# Fitting a helical minibinder to a myxococcal carrier domain

The chemical problem at this site was a mixed surface. Valine, methionine and isoleucine side chains offered nonpolar contact, but they lay among acidic groups, serines and exposed backbone. A binder had to cover the greasy parts without stranding polar groups away from water.

The target was a carrier domain-containing protein from Myxococcota, possibly a single domain of it: MSTETQSSIRDELLTYIKTELASPNSGDLEADTNLSGVVDSTAVMEVVVWIEGKYGFDVEIDDITPDNFGSVNTLVAYIEKHRKK

The starting design was a 94-residue helical minibinder: SRAEIEWILRVVRKLEAKLARQRAKNGGRLSYDARRQYLIAKFLAIKLEEMLAAGADDEEEIERLRKEAEEAKAKVEKLVAESEAAEEEEEENN

In silico complex, binder last:
């Protein structure tokens, strides 16, 4: 896995969350920020739908865990692992 | 408080269990709307567990999560009731 590829996914995710979801606390969002503190339950649904459409895989309900959805960094690793290449 | 967070988490875990039973009853599938509520419940559990681990005591956040959990509960109850009604209709038509 290329570090540059994960960096690209990270930048796209951060941009999407900051611009499209516009949560009150999203201005402080960094790649290692606890995602649950800046994204509410409705917004996370939109994130999941966006990921599925952009990276071409279906997010499994049982994969919604702190290890995969705790931060943008963990979410990037989850996406890279499951996306179609 | 911690007790309030734990109570909300129990509500959310019951929603997960109800949706898991629905999924099992339907051959591993959920309607689009039920899947959305299941994802919401999963994320709420993550938030509540993290708050417990951190010893968080943010009353505004606790109240917001309580309201989100209550909204999810209402939607799940409606979705399950609709699914059960549809099953009864099919049985009567056979």
């Amino acid at each position: 896995m290329s570090t540059e590829t994960q960096s690209s996914i990270r930048d796209e995710l951060l941009t999407y969350i900051k611009t499209e979801l516009a949560s009150p606390n999203s201005g402080d969002l960094e790649a290692d920020t606890n995602l649950s503190g800046v994204v509410d339950s409705t917004a996370v649904m939109e994130v999941v739908v966006w990921i599925e459409g952009k990276y071409g895989f279906d997010v499994e309900i049982d994969d919604i865990t702190p290890d995969n959805f705790g931060s943008v960094n963990t979410l990037v690793a989850y996406i890279e692992k499951h996306r179609k290449k | 408080s911690r007790a309030e967070i734990e109570w909300i988490l129990r509500v959310v875990r019951k929603l997960e269990a109800k949706l898991a039973r629905q999924r099992a009853k339907n051959g591993g599938r959920l309607s689009y709307d039920a899947r959305r509520q299941y994802l919401i419940a999963k994320f709420l559990a993550i938030k509540l567990e993290e708050m417990l681990a951190a010893g968080a005591d943010d009353e505004e956040e606790i109240e917001r999560l309580r309201k989100e959990a209550e909204e999810a509960k209402a939607k799940v109850e409606k979705l399950v009731a609709e699914s059960e009604a549809a099953e009864e209709e099919e049985e009567e038509n056979n």

All structures and binding outcomes described here came from computation, and none was measured. Each variant was made from, and compared with, the best design so far, called the template. Substitutions always refer to the binder.

## 1. I40K

I40K was computed to be unfavorable. In the template, this isoleucine on the binder's second helix rested against target S41. The variant could not be placed reliably on the target, but a flexible, charged lysine plausibly made a poorer cover for that spot.

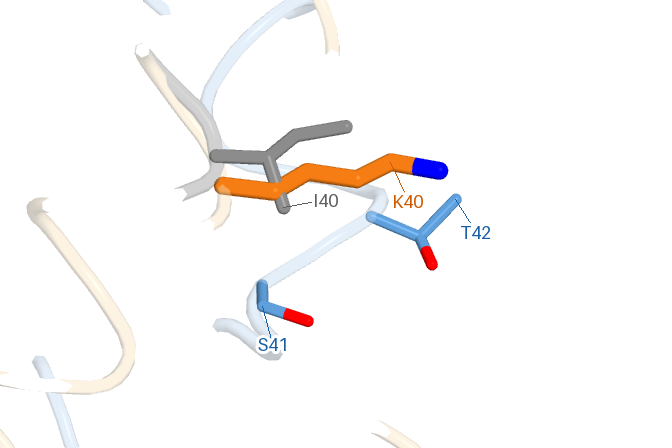
I40K near target S41 and T42, with the old side chain in gray, the new one in orange and target residues in blue. These views use one predicted model apiece and draw its polar contacts as dashes; some don't hold up in repeat predictions, and the text doesn't count them.

## 2. L44I

L44I also came out unfavorable in the computation. The helix 2 leucine had only grazed target S41, and the variant's binding geometry was uncertain. So light a contact hardly explained the loss, although isoleucine's branching near the backbone suits helices less well.

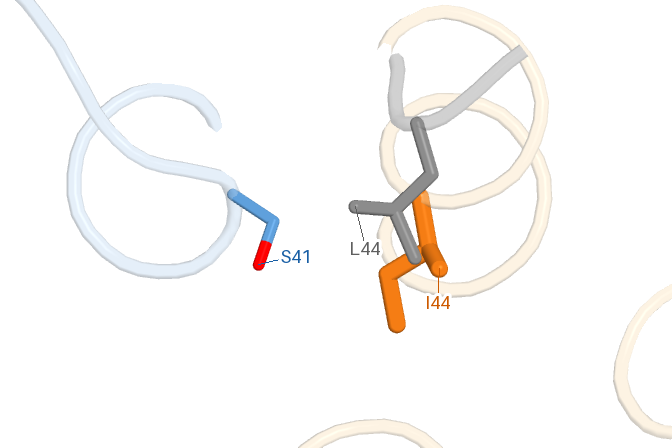
L44I beside target S41.

## 3. E50K

The charge reversal E50K was computed to be unfavorable. From helix 2, the glutamate had hydrogen-bonded to target N34 and S36. No dependable complex emerged with lysine, whose side chain donates hydrogen bonds but cannot accept them as a carboxylate does.

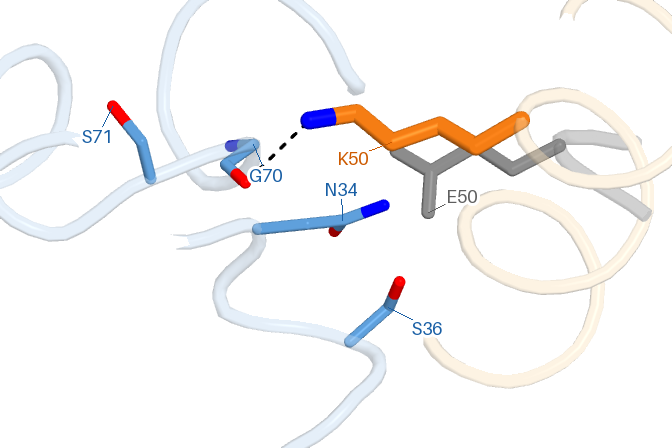
E50K with target N34, S36, G70 and S71.

## 4. E50N+E68Q

Together, E50N+E68Q were computed to be unfavorable. Binder E68, on helix 3, had hydrogen-bonded to target S41 while sitting near the like charge of target D40. Glutamine should have eased that repulsion, whereas the shorter asparagine at 50 may have fallen short of target N34 and S36. The placement was uncertain, and the two effects could not be separated.

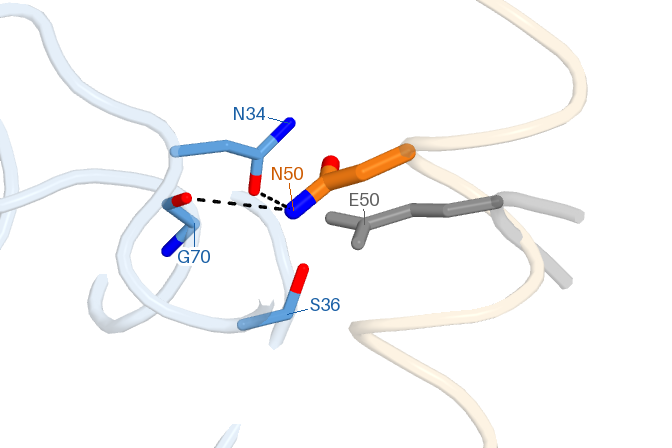
E50N, from the double variant, with target N34, S36 and G70.

## 5. F43T

F43T was computed to be strongly unfavorable. The ring had projected from the middle of helix 2 onto target S36, V39, D40 and V44. Threonine gave no trustworthy model of the complex, probably because it was too small to fill that space.

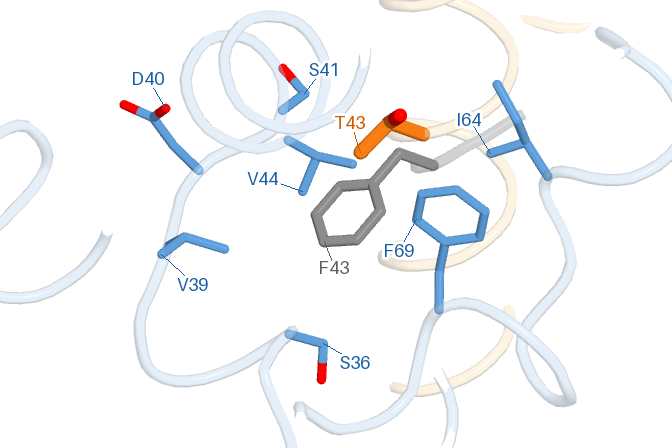
F43T among target S36, V39, D40, S41, V44, I64 and F69.

## 6. L44F

For L44F, the computed effect was strongly unfavorable, and the binder's position was left in doubt. Leucine's faint contact with target S41 again explained little. Since both an isomer and a larger ring had failed, the position may have required leucine's particular shape.

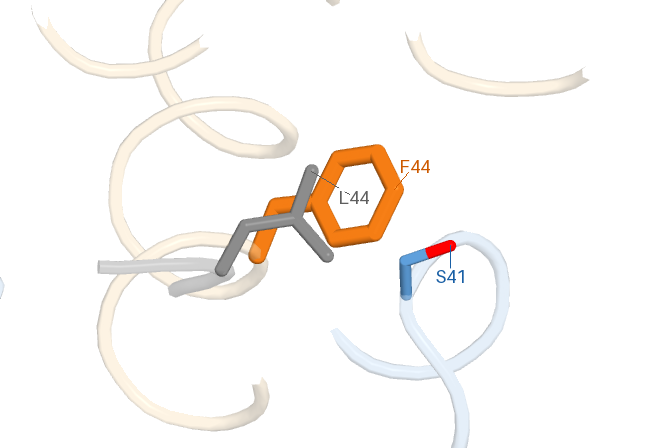
L44F beside target S41.

## 7. R36F

R36F was computed to be unfavorable. This helix 2 arginine had leaned on target M45, and no reliable arrangement was found with phenylalanine. Aromatic rings often pair well with methionine, but here a flexible chain with a water-compatible tip may have fitted better.

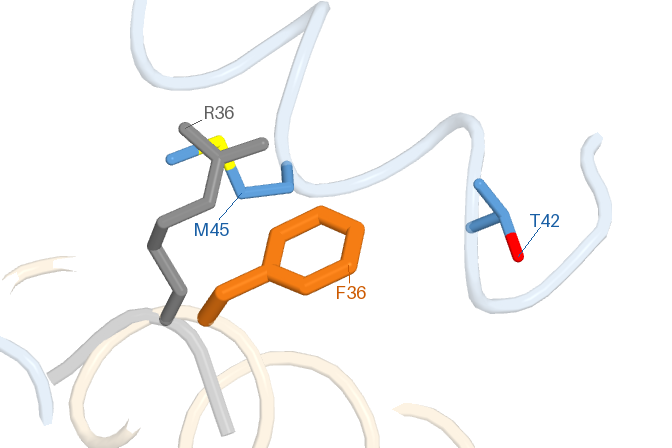
R36F near target T42 and M45.

## 8. R23Y

The computation rated R23Y unfavorable. The arginine had reached from helix 1 to form a salt bridge with target D62. Neutral tyrosine could not supply that charge pairing, a likely reason for the loss, though the variant's own contacts remained uncertain.

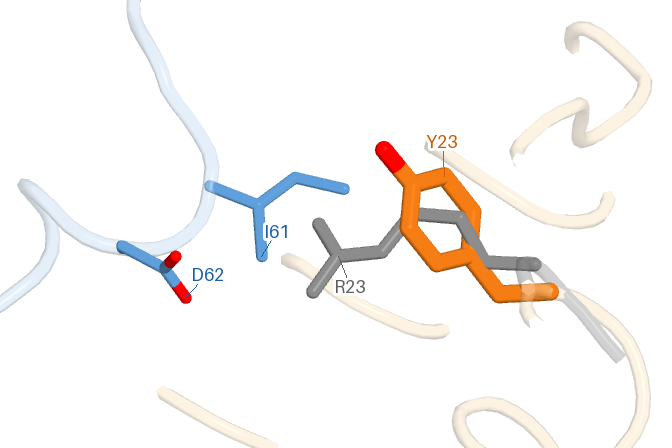
R23Y near target I61 and D62.

## 9. I40K+F43E

I40K+F43E was computed to be strongly unfavorable and yielded no credible complex. Charges replaced both the isoleucine against target S41 and the ring against target V39 and V44. I40K alone had cost less, suggesting added harm from the glutamate, which would have removed aromatic surface and brought an acid near target D40.

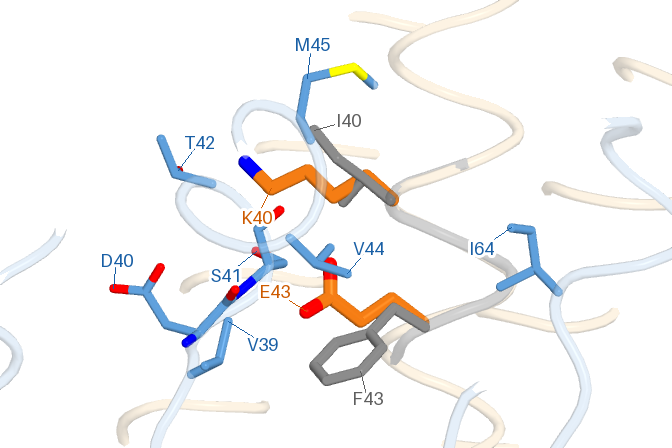
F43E and I40K laid onto the earlier design's pose, with target V39, D40, S41, T42, V44, M45 and I64.

## 10. S83A

S83A was computed to be essentially neutral. Neither serine nor alanine at this helix 3 position made lasting contact with the target. The starting design remained the template.

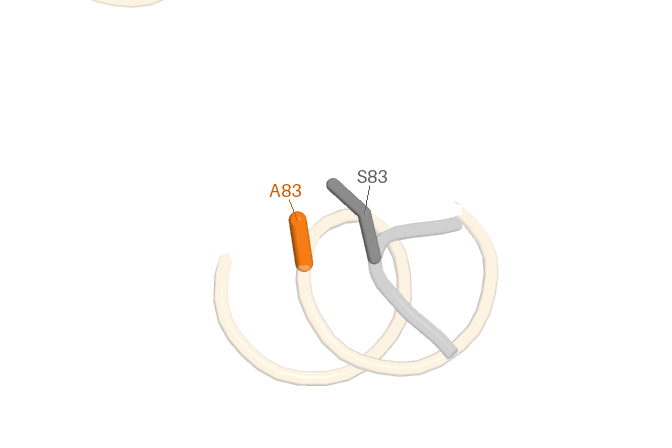
S83A, with no target residue close enough to draw.

## 11. F43W

F43W was computed to be favorable. Tryptophan kept the contacts with target S36, V39 and V44, no longer lay against D40, and reached L35, S41 and F69. It also hydrogen-bonded to the backbone of target V39, while binder L39 gained contact with target V48.

Indole offers a broader face than a phenyl ring, plus an NH donor. That combination appeared to suit a hydrophobic patch edged by exposed backbone, and it fitted the earlier losses with threonine and glutamate. This variant became the template.

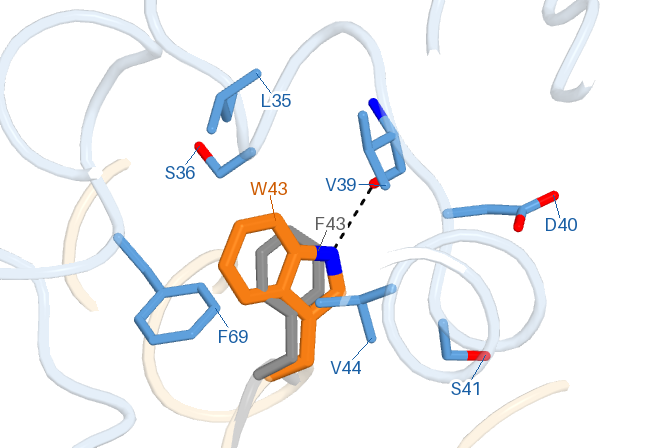
F43W among target L35, S36, V39, D40, S41, V44 and F69.

## 12. L39D

The computed outcome of L39D was strongly unfavorable. From helix 2, leucine had nestled among target M45, V48, I61 and I64. Aspartate could not be modelled there with confidence, presumably because burying a carboxylate among nonpolar groups strips away its water and offers no partner in return.

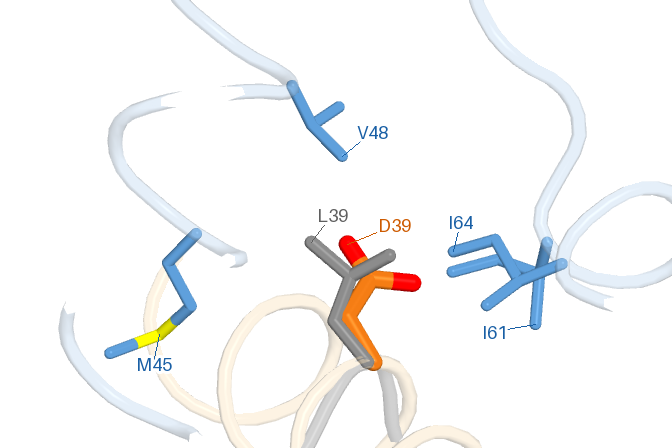
L39D laid onto the earlier design's pose, with target M45, V48, I61 and I64.

## 13. K47R

K47R, a conservative exchange on helix 2, was computed to be favorable. Lysine had touched target S36, and arginine extended this to G37, although binder L39 lost contact with target I61. The flat guanidinium group may have lain better over these small residues. K47R joined F43W in the template.

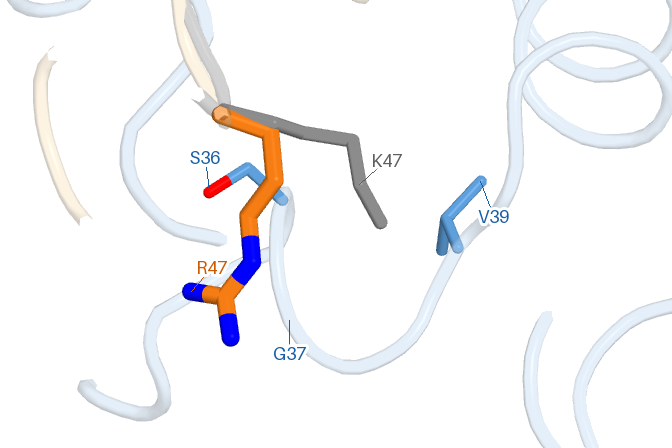
K47R near target S36, G37 and V39.

## 14. E92A

E92A left predicted binding about the same. The position lay near the end of helix 3 and had no persistent target contact before or after, so the substitution was not kept.

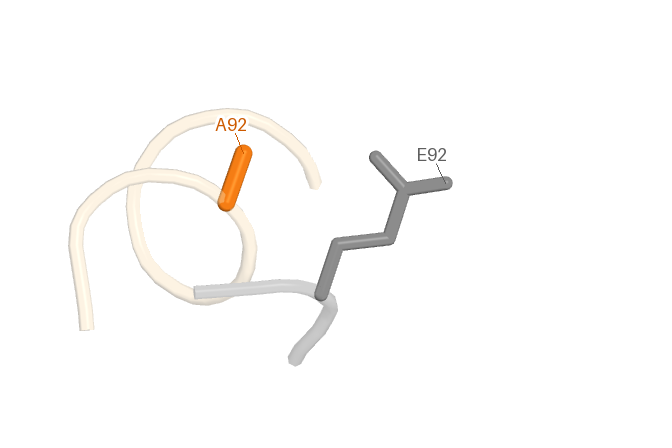
E92A, with the old binder laid onto the new pose and no target residue close enough to draw.

## 15. L39M+K42I

The helix 2 pair L39M+K42I was computed to be favorable. Leucine had been touching target V44, M45 and V48, whereas methionine kept M45 and shifted toward V59, E60, I61 and I64. Isoleucine at 42 retained lysine's contact with target I64 but not I61. Elsewhere, binder L44 settled against target S41, and binder E68 gained a hydrogen bond to that serine's backbone.

Methionine's flexible reach and the removal of a charge beside target I64 could each have helped, but neither was tested alone. Both entered the template.

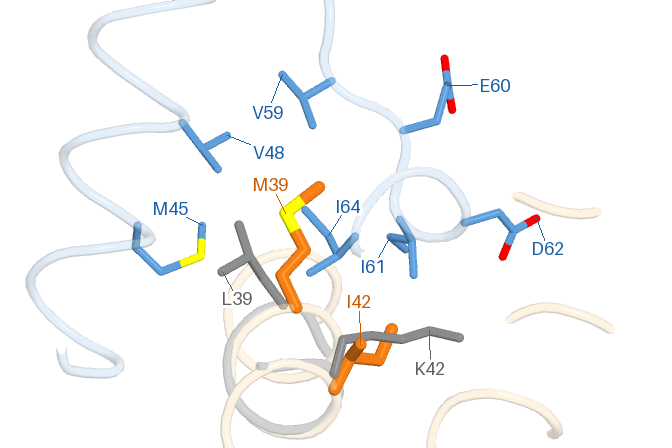
L39M and K42I with target M45, V48, V59, E60, I61, D62 and I64.

## 16. R35K

R35K was computed to be roughly neutral. At this helix 2 position, lysine preserved arginine's hydrogen bond to the backbone of target V59 and its contact with I61, but lost the salt bridge to E52. That ion pair therefore seemed dispensable. The template kept arginine.

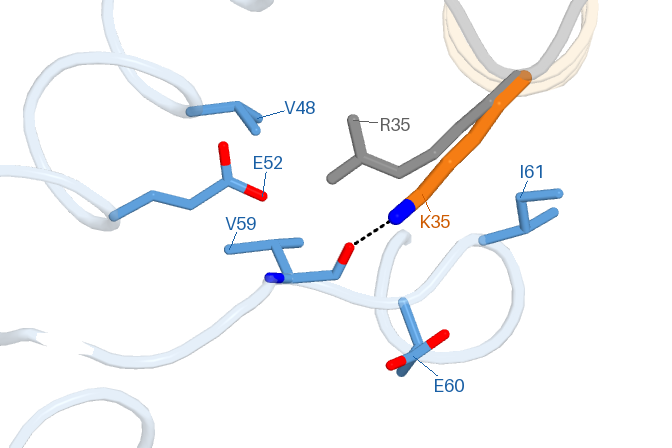
R35K with target V48, E52, V59, E60 and I61.

## 17. Y38M+M39I

Y38M+M39I was computed to be unfavorable. Methionine at 38, on helix 2, touched target I61 as tyrosine had. Isoleucine at 39 kept target M45, I61 and I64 and gained V44, but lost V59 and E60. Binder I40 also parted from target M45, binder W43 from target S41, and binder E68 lost its hydrogen bond to the S41 backbone. A shorter, branched residue at 39 may have shifted the fit, though the missing tyrosine ring could equally have mattered.

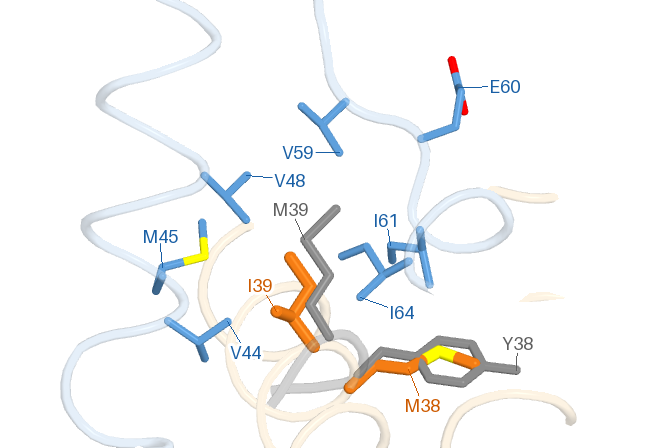
M39I and Y38M with target V44, M45, V48, V59, E60, I61 and I64.

## The resulting design

The best design overall was variant 15, which differed from the start by L39M+K42I+F43W+K47R: SRAEIEWILRVVRKLEAKLARQRAKNGGRLSYDARRQYMIAIWLAIRLEEMLAAGADDEEEIERLRKEAEEAKAKVEKLVAESEAAEEEEEENN

Its predicted binding was far better than the starting design's, and its interface was modelled with confidence.

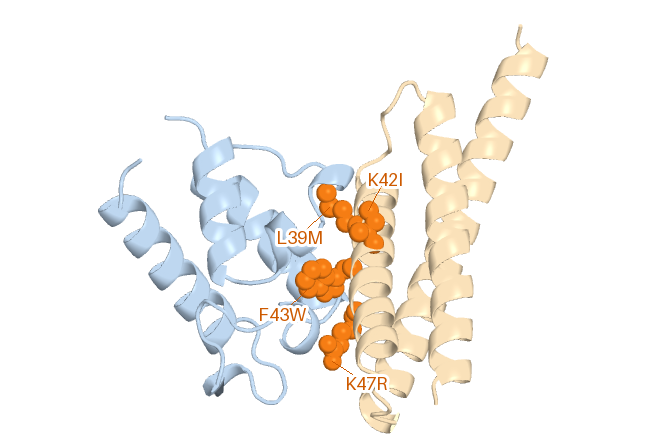
The whole final complex, with the target in pale blue, the binder in pale orange and side chains that differ from the start as orange spheres.

## What the predictions favored at this site

Binder helix 2 carried most of the interface. The predictions favored a large aromatic at 43, best of all tryptophan, against target L35, V44 and F69 and hydrogen-bonded to the V39 backbone. At 39 they favored a nonpolar chain against target M45, I61 and I64, with methionine doing best when accompanied by isoleucine at 42. Binder I46 and Y38 extended this cover, though I46 was never varied and Y38 never alone.

Around that core, the preferred binder residues were arginine at 47 over target S36 and G37, glutamate at 50 toward target N34 and S36, arginine at 23 opposite target D62, and arginine at 36 against target M45. Near target S41, isoleucine at 40 and leucine at 44 beat every alternative tried. Binder position 35 accepted either lysine or arginine, and the substitutions at 83 and 92 made no appreciable difference.

The changes to avoid, according to the predictions, were an acid at 39, a small polar or acidic residue at 43, lysine at 40 or 50, isoleucine or phenylalanine at 44, and an aromatic ring in place of arginine at 23 or 36.